Scientist: The target is DNA repair protein MmcB-related protein, from Hyphomicrobiales.

Target sequence: MTASNQQDGLAAADIALEDGRQSPAALAIQRGVTRLLAQINIACLPEIVLPNHRRADLMALTDKGEIWIIEIKSGLADFQADDKWPEYLPYCDRFYFAVAPDFPSDVLPTTAGLIFADNYGAEIMRDNQQDKLPAARRQLLLRRMARIGGFRWSRLMEKTR

Starting binder sequence: MITKEEVVQKAADAFRRRFKKLVKEGKKYTEEEIEELALKAAEEAMEEVKEEGEGKGGIDASDEELEEIKQKLYRAARRAMKRSLLKD

Predicted starting complex, target first:
């Protein structure tokens, strides 16, 4: 077990992945998006806690340093219950909603990107561009992603011994 | 006037309605049939949006942009249909 005693704001709960809050539909979308991103050379991590304490469903990192946030909506009630999605916008260069083919897409804001996804893959239906991240915030987010990713890898390696 | 961004959302909704009907009917298809069905669904969804645009002063997107959206929709449709409607 790796103890985290860092001044960068990472708690043990920020690293953990086992909470069971994702529905099967949401997990299928996450898998499809992750597969798409891998195919186009974009890395991602699930369940990233941001400095404002919101938890992004997926946070992606391109080979050019762009940071994407992808919020998964598995149903209409899921979207309607979360009116705080704009709080993610200051922490990404691009923002997308990812939904299944049977999602009522007309409720989604047209100012966000859109990804159609299923368990096997995804398609970016509409791109998005937010204001460019300030350099200091980009460095903070990259460090946070790297550290969370590293700790999660270490915990996985201990479990597979 | 329908914006390019709105075209995507409207076409997705038109596809969604068609896809839900197919899933509810429960019929399974071969891979070749799915290719034809996905393309037809994408074409019909785009035509529905174009017809709506005629009543709203047009669509603020080029023919090339509309074709790109159709192709993205076709690829998404094909994948979704293979998952839900493919014969074993």
């Amino acid at each position: 077990m790796t103890a985290s005693n860092q001044q960068d704001g990472l708690a043990a709960a920020d690293i953990a992945l086992e909470d069971g809050r994702q529905s099967p539909a949401a997990l299928a979308i996450q898998r499809g998006v992750t597969r798409l991103l891998a195919q186009i050379n974009i890395a991602c991590l699930p369940e990233i806690v941001l400095p404002n304490h919101r938890r992004a469903d997926l946070m992606a990192l391109t080979d050019k340093g762009e940071i994407w946030i992808i919020e998964i909506k598995s149903g209409l009630a899921d979207f309607q219950a979360d009116d705080k999605w704009p709080e993610y916008l200051p922490y990404c260069d691009r923002f997308y909603f990812a939904v299944a083919p049977d999602f009522p897409s007309d409720v989604l804001p047209t100012t966000a990107g859109l990804i159609f996804a299923d368990n096997y893959g995804a398609e970016i239906m509409r791109d998005n561009q937010q204001d460019k991240l300030p350099a200091a915030r980009r460095q903070l987010l990259l460090r946070r992603m790297a550290r969370i990713g590293g700790f999660r890898w270490s915990r996985l390696m201990e479990k597979t011994r | 006037m329908i914006t390019k961004e709105e075209v995507v959302q409207k076409a997705a909704d038109a596809f969604r309605r068609r896809f839900k009907k197919l899933v509810k009917e429960g019929k399974k298809y071969t891979e070749e049939e799915i290719e034809e069905l996905a393309l037809k669904a994408a074409e019909e969804a785009m035509e529905e949006v174009k017809e709506e645009g005629e009543g709203k002063g047009g669509i603020d997107a080029s023919d090339e942009e509309l074709e790109e959206i159709k192709q993205k929709l076709y690829r998404a449709a094909r994948r979704a249909m293979k998952r839900s409607l493919l014969k074993d």

Colleague: All structures and effects on binding discussed here are computed predictions, not measurements.

Scientist: What happens with lysine 72 to tyrosine and arginine 79 to histidine, both in the binder's third helix?

Colleague: The variant ranks far lower, so the starting design stays. There, Lys72 lies against the target's Glu123 and Met125 and hydrogen-bonds to the backbone of Ile124. Arg79 rests on the target's Asp118, Gly121 and Ala122, bonding to the Ala122 backbone. With rings replacing these long, flexible side chains, no reliable complex emerges, and either substitution could be responsible.

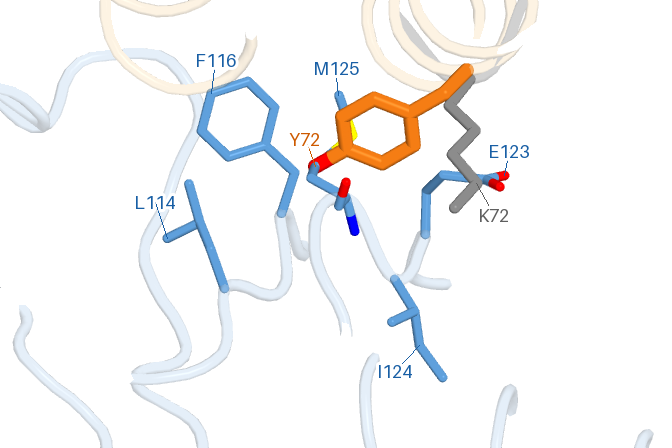
Lysine 72 to tyrosine, overlaid on the earlier pose near target Glu123, Ile124 and Met125, with the old side chain gray, the new one orange and target residues blue. Only one of the repeated predictions is pictured each time, with dashes for its possible hydrogen bonds; the description keeps to bonds found in a majority of the models.

Scientist: And glutamine 9 to valine with arginine 79 to valine?

Colleague: Predicted affinity decreases sharply, and both are dropped. Gln9, in the binder's first helix, hydrogen-bonds to the target's Arg126 and to the backbone of Ser105, Asp106 and Leu108. Valine's side chain can make neither these bonds nor those of Arg79. That may explain why the binder finds no convincing placement, though the two effects can't be separated.

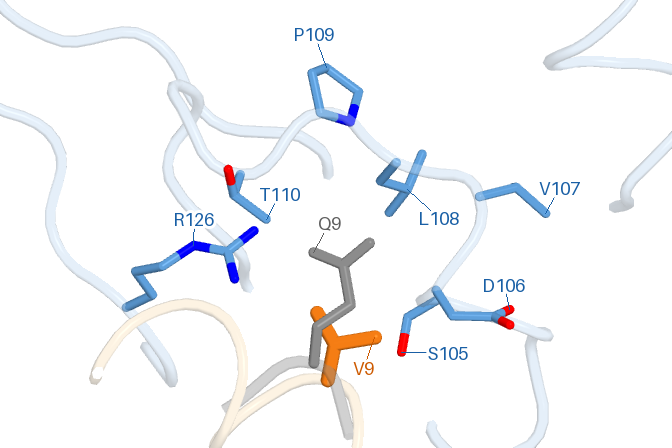
Glutamine 9 to valine, with target Ser105, Asp106, Leu108 and Arg126.

Scientist: What about lysine 72 to phenylalanine alone?

Colleague: It is predicted to bind much worse than the starting design, which we keep. The docking becomes uncertain, so there are no new contacts to read. A rigid aromatic ring may fit poorly where the slender lysine lies along the target's strand at Glu123 and Met125.

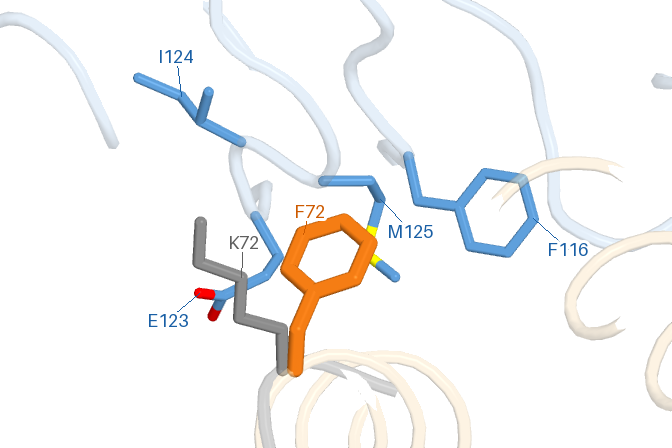
Lysine 72 to phenylalanine, overlaid on the earlier pose near target Glu123, Ile124 and Met125.

Scientist: How does phenylalanine 19 to methionine fare, in the first helix?

Colleague: It ranks lower, so Phe19 stays. Neither side chain keeps a steady hold on the target, and the contacts don't explain the decline.

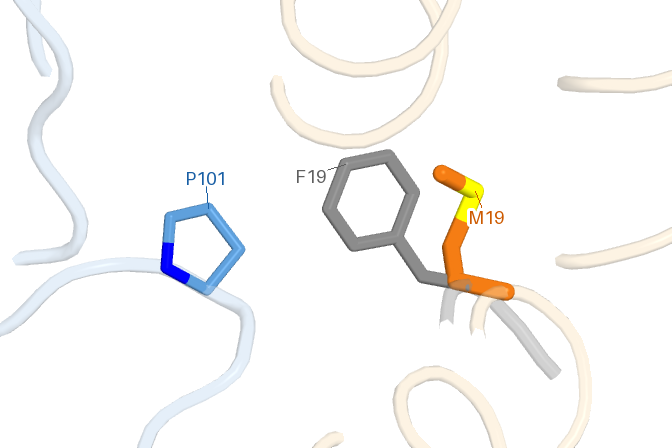
Phenylalanine 19 to methionine, with target Pro101.

Scientist: In the same helix, what of alanine 12 to glycine with valine 23 to lysine?

Colleague: The pair is predicted to improve binding, and this becomes the best design so far. Val23 has no lasting target contact, whereas Lys23 forms a salt bridge with Asp102 in a target loop. Ala12 rests on the target's Phe116, while Gly12 only grazes Phe116, Pro101 and Ser105. The binder's Phe15 also settles against Pro101. The new charge pair is a plausible cause, but removing the methyl group could help the helix seat itself, so neither substitution gets sole credit.

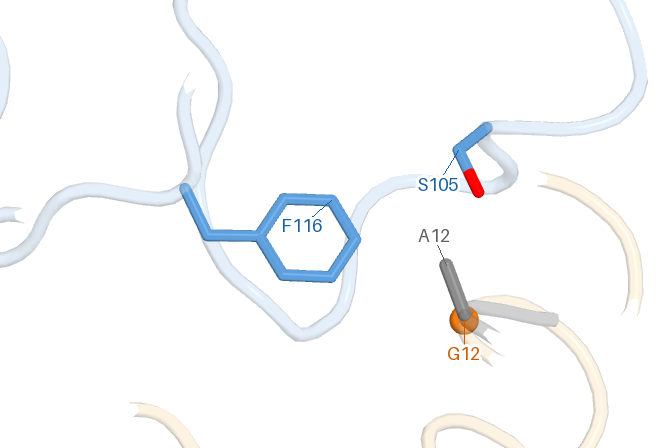
Alanine 12 to glycine, with target Ser105 and Phe116.

Scientist: Building on that, what does glutamine 9 to asparagine do?

Colleague: Predicted affinity increases greatly, making this the best design so far. Asparagine keeps the amide on a side chain one carbon shorter. Asn9 still hydrogen-bonds to the target's Arg126 and the backbone of Ser105 and Leu108, but gives up the bond to the Asp106 backbone. Next door, the binder's Lys10 gains a salt bridge with Asp106. Meanwhile, Lys72 and Arg79 lose their bonds to the target backbone. I infer that the shorter amide lets the first helix fit this stretch better, outweighing those losses.

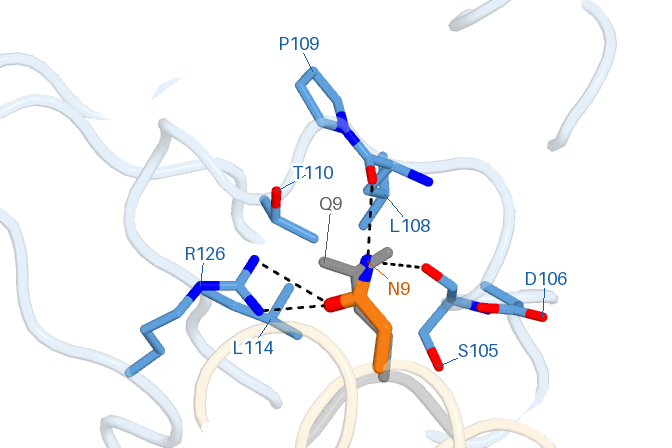
Glutamine 9 to asparagine, with target Ser105, Asp106, Leu108 and Arg126.

Scientist: What about arginine 75 to leucine, in the third helix?

Colleague: That is predicted to be very harmful, and Arg75 stays. The arginine both lies against the target's Glu123 and forms a salt bridge with it. Leucine still touches Glu123 but offers no charge. The binder's Arg79 pairs with Glu123 instead, and Lys72 leaves that residue and regains its bond to the Ile124 backbone. Those shifts apparently can't replace a positive charge at position 75.

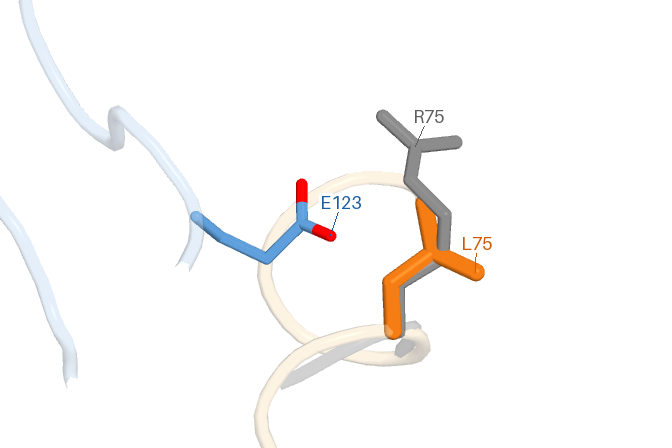
Arginine 75 to leucine, with target Glu123.

Scientist: And valine 8 to glutamine with arginine 16 to aspartate?

Colleague: This variant ranks far below the best design so far and is set aside. In the binder's first helix, Val8 sits against the target's Met125 and Arg126, and Arg16 stretches along Asp102, Phe103 and Pro104. The variant has no dependable binding arrangement. Glutamine brings a polar group to a greasy contact, and aspartate could repel Asp102, so either might be at fault.

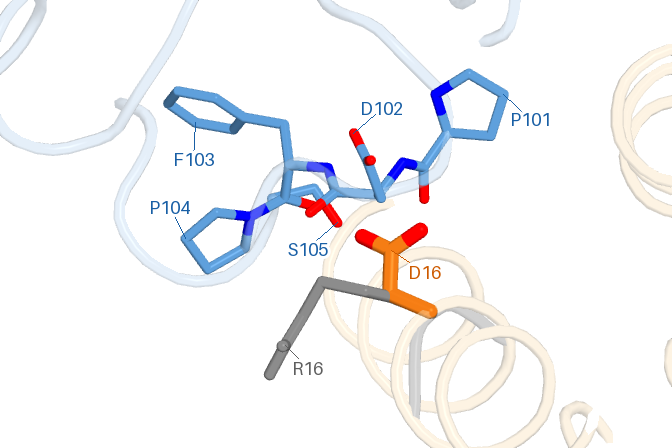
Arginine 16 to aspartate, overlaid on the earlier pose near target Asp102, Phe103 and Pro104.

Scientist: How about aspartate 13 to valine with arginine 79 to histidine?

Colleague: They are predicted to impair binding, so neither is kept. Val13 preserves Asp13's backbone hydrogen bond to the target's Ser105 and its contact with Asp106, although the binder's Lys10 loses its salt bridge there. Arg79, in the best design so far, lies over the target's Asp118, Tyr120 and Gly121 and forms a salt bridge with Asp118. The shorter, mostly neutral histidine only brushes that turn. The lost charge pairs may explain the decline, but the blame can't be divided.

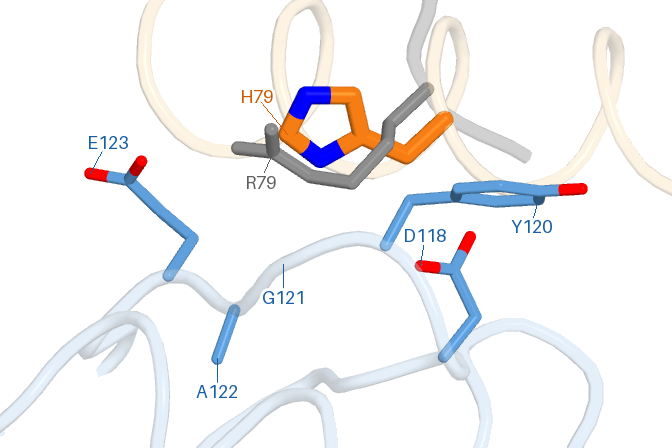
Arginine 79 to histidine, with target Asp118, Tyr120 and Gly121.

Scientist: What does valine 8 to glutamate do by itself?

Colleague: Predicted affinity decreases steeply, so Val8 remains. The contacts with the target's Met125 and Arg126 give way to an uncertain pose. One might expect glutamate to pair with Arg126, but this spot seems to favor a compact nonpolar group, which also fits the earlier glutamine variant.

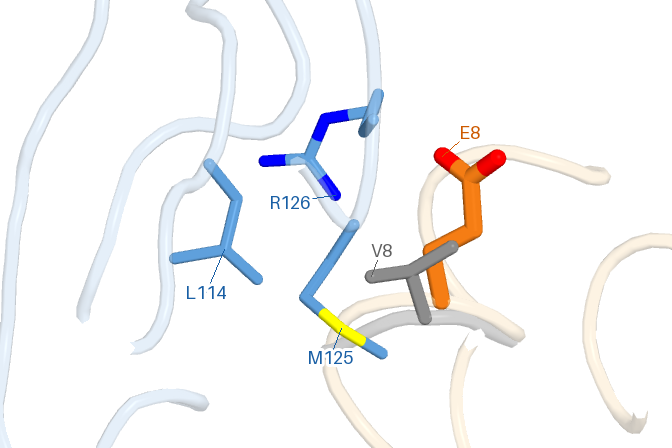
Valine 8 to glutamate, with target Leu114, Met125 and Arg126.

Scientist: And lysine 72 to asparagine?

Colleague: It is predicted to be harmless, ranking about the same, and the best design so far keeps Lys72. Asn72 holds on to the target's Met125 but no longer touches Glu123, which gains a contact with the binder's Ala76 and a salt bridge with Arg79. The charge at position 72 therefore looks dispensable here, suggesting that the aromatic variants suffer from bulk or shape.

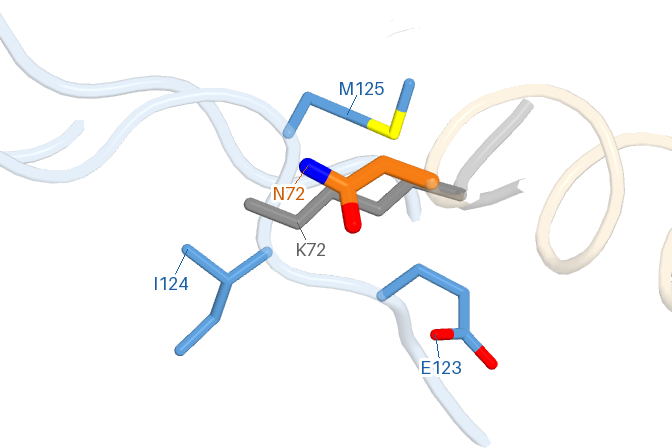
Lysine 72 to asparagine, with target Glu123, Ile124 and Met125.

Scientist: What happens with arginine 79 to tyrosine?

Colleague: The variant is predicted to bind far worse, and Arg79 stays. Tyrosine still touches the target's Asp118, but the salt bridge disappears, along with the contacts to Tyr120 and Gly121. This turn seems to want arginine's reach and charge together, consistent with the histidine and valine variants.

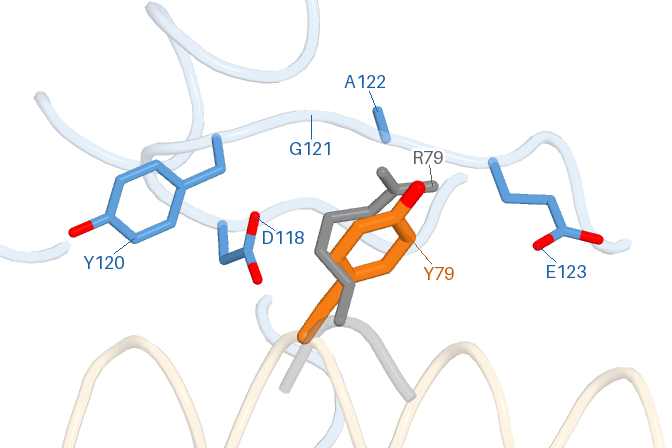
Arginine 79 to tyrosine, with target Asp118, Tyr120 and Gly121.

Scientist: What about aspartate 13 to glutamate with lysine 72 to phenylalanine?

Colleague: That ranks much lower and isn't carried forward. The binder's Asp13 normally meets the target's Ser105 and Asp106, and Lys72 meets Glu123 and Met125, but this variant can't be placed with confidence. Phe72 alone has that effect in the starting design, so we learn little about Glu13.

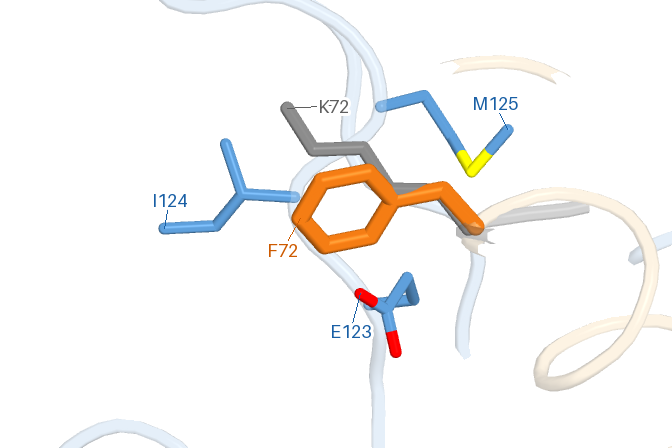
Lysine 72 to phenylalanine, overlaid on the earlier pose beside target Glu123, Ile124 and Met125.

Scientist: And valine 8 to glutamate with lysine 23 to histidine?

Colleague: The combination is predicted to impair binding severely, leaving the best design so far unchanged. No trustworthy complex forms. Histidine would probably weaken the binder's salt bridge from position 23 to the target's Asp102, but Glu8, beside Met125, is enough by itself to unsettle the pose.

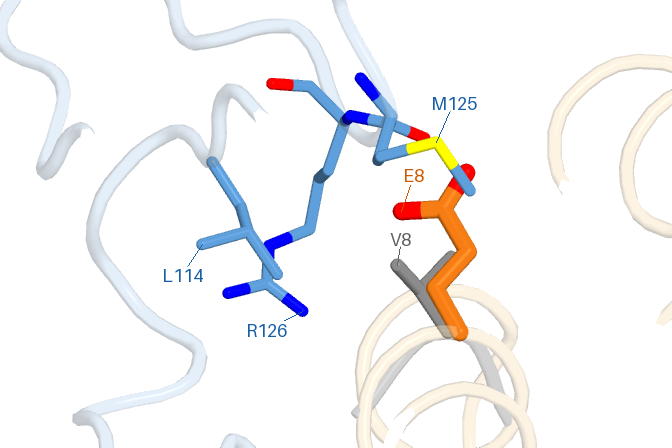
Valine 8 to glutamate, overlaid on the earlier pose near target Leu114, Met125 and Arg126.

Scientist: How does glutamate 5 to leucine with lysine 72 to phenylalanine fare?

Colleague: It ranks far lower, and both are discarded. Glu5, early in the binder's first helix, rests against the target's Thr110 and Arg126, with a backbone hydrogen bond to Arg126. Leucine could in principle keep that bond, but the variant's placement is unresolved. With Phe72 present, Leu5 can't be judged.

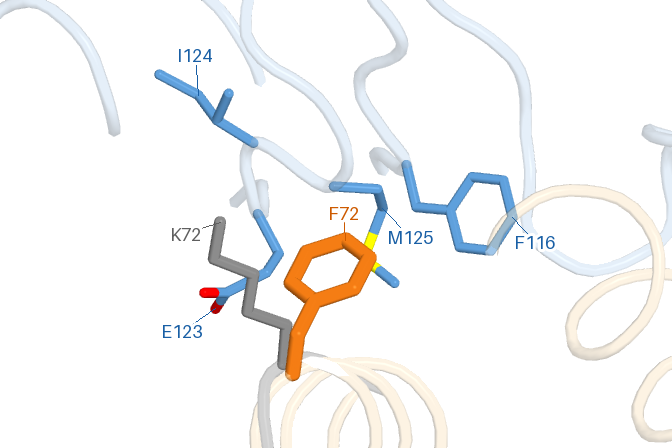
Lysine 72 to phenylalanine, overlaid on the earlier pose near target Phe116, Glu123 and Met125.

Scientist: Which design is best overall?

Colleague: The one combining glutamine 9 to asparagine, alanine 12 to glycine and valine 23 to lysine. It ranks far above the start, with a confidently predicted interface.

Final binder sequence: MITKEEVVNKAGDAFRRRFKKLKKEGKKYTEEEIEELALKAAEEAMEEVKEEGEGKGGIDASDEELEEIKQKLYRAARRAMKRSLLKD

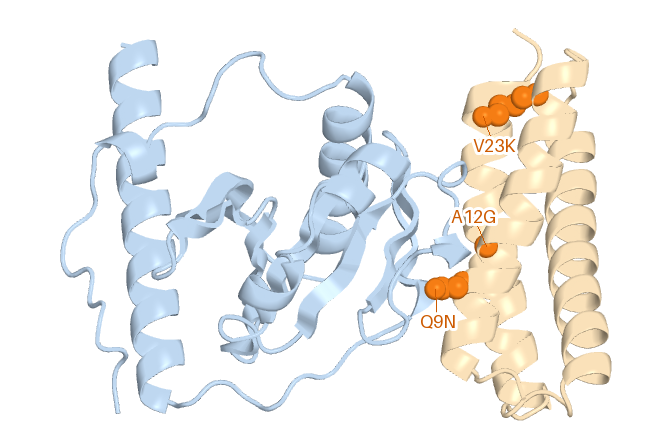
The whole final complex, with the target pale blue, the binder pale orange and side chains that differ from the start as orange spheres.

Scientist: So what does this target want from a binder?

Colleague: In the binder's first helix, the predictions favor a compact nonpolar residue at position 8 against the target's Met125, and a short amide at 9 bonding to Arg126 and the backbone of Ser105 and Leu108. Lys10 and Lys23 pair with the target's Asp106 and Asp102, and Arg16 lies along the Asp102 loop, though none is tested alone. Lys23's benefit can't be separated from that of Gly12.

In the third helix, they favor arginines at 75 and 79, facing the target's Glu123 and Asp118. The binder's Leu73, Ala76 and Ala80 add nonpolar contacts with Met125, Phe116 and Pro101, and position 72 accepts lysine or asparagine. They disfavor aromatic rings at 72, glutamate at 8, methionine at 19, and trading the arginine at 75 or 79 for an uncharged side chain.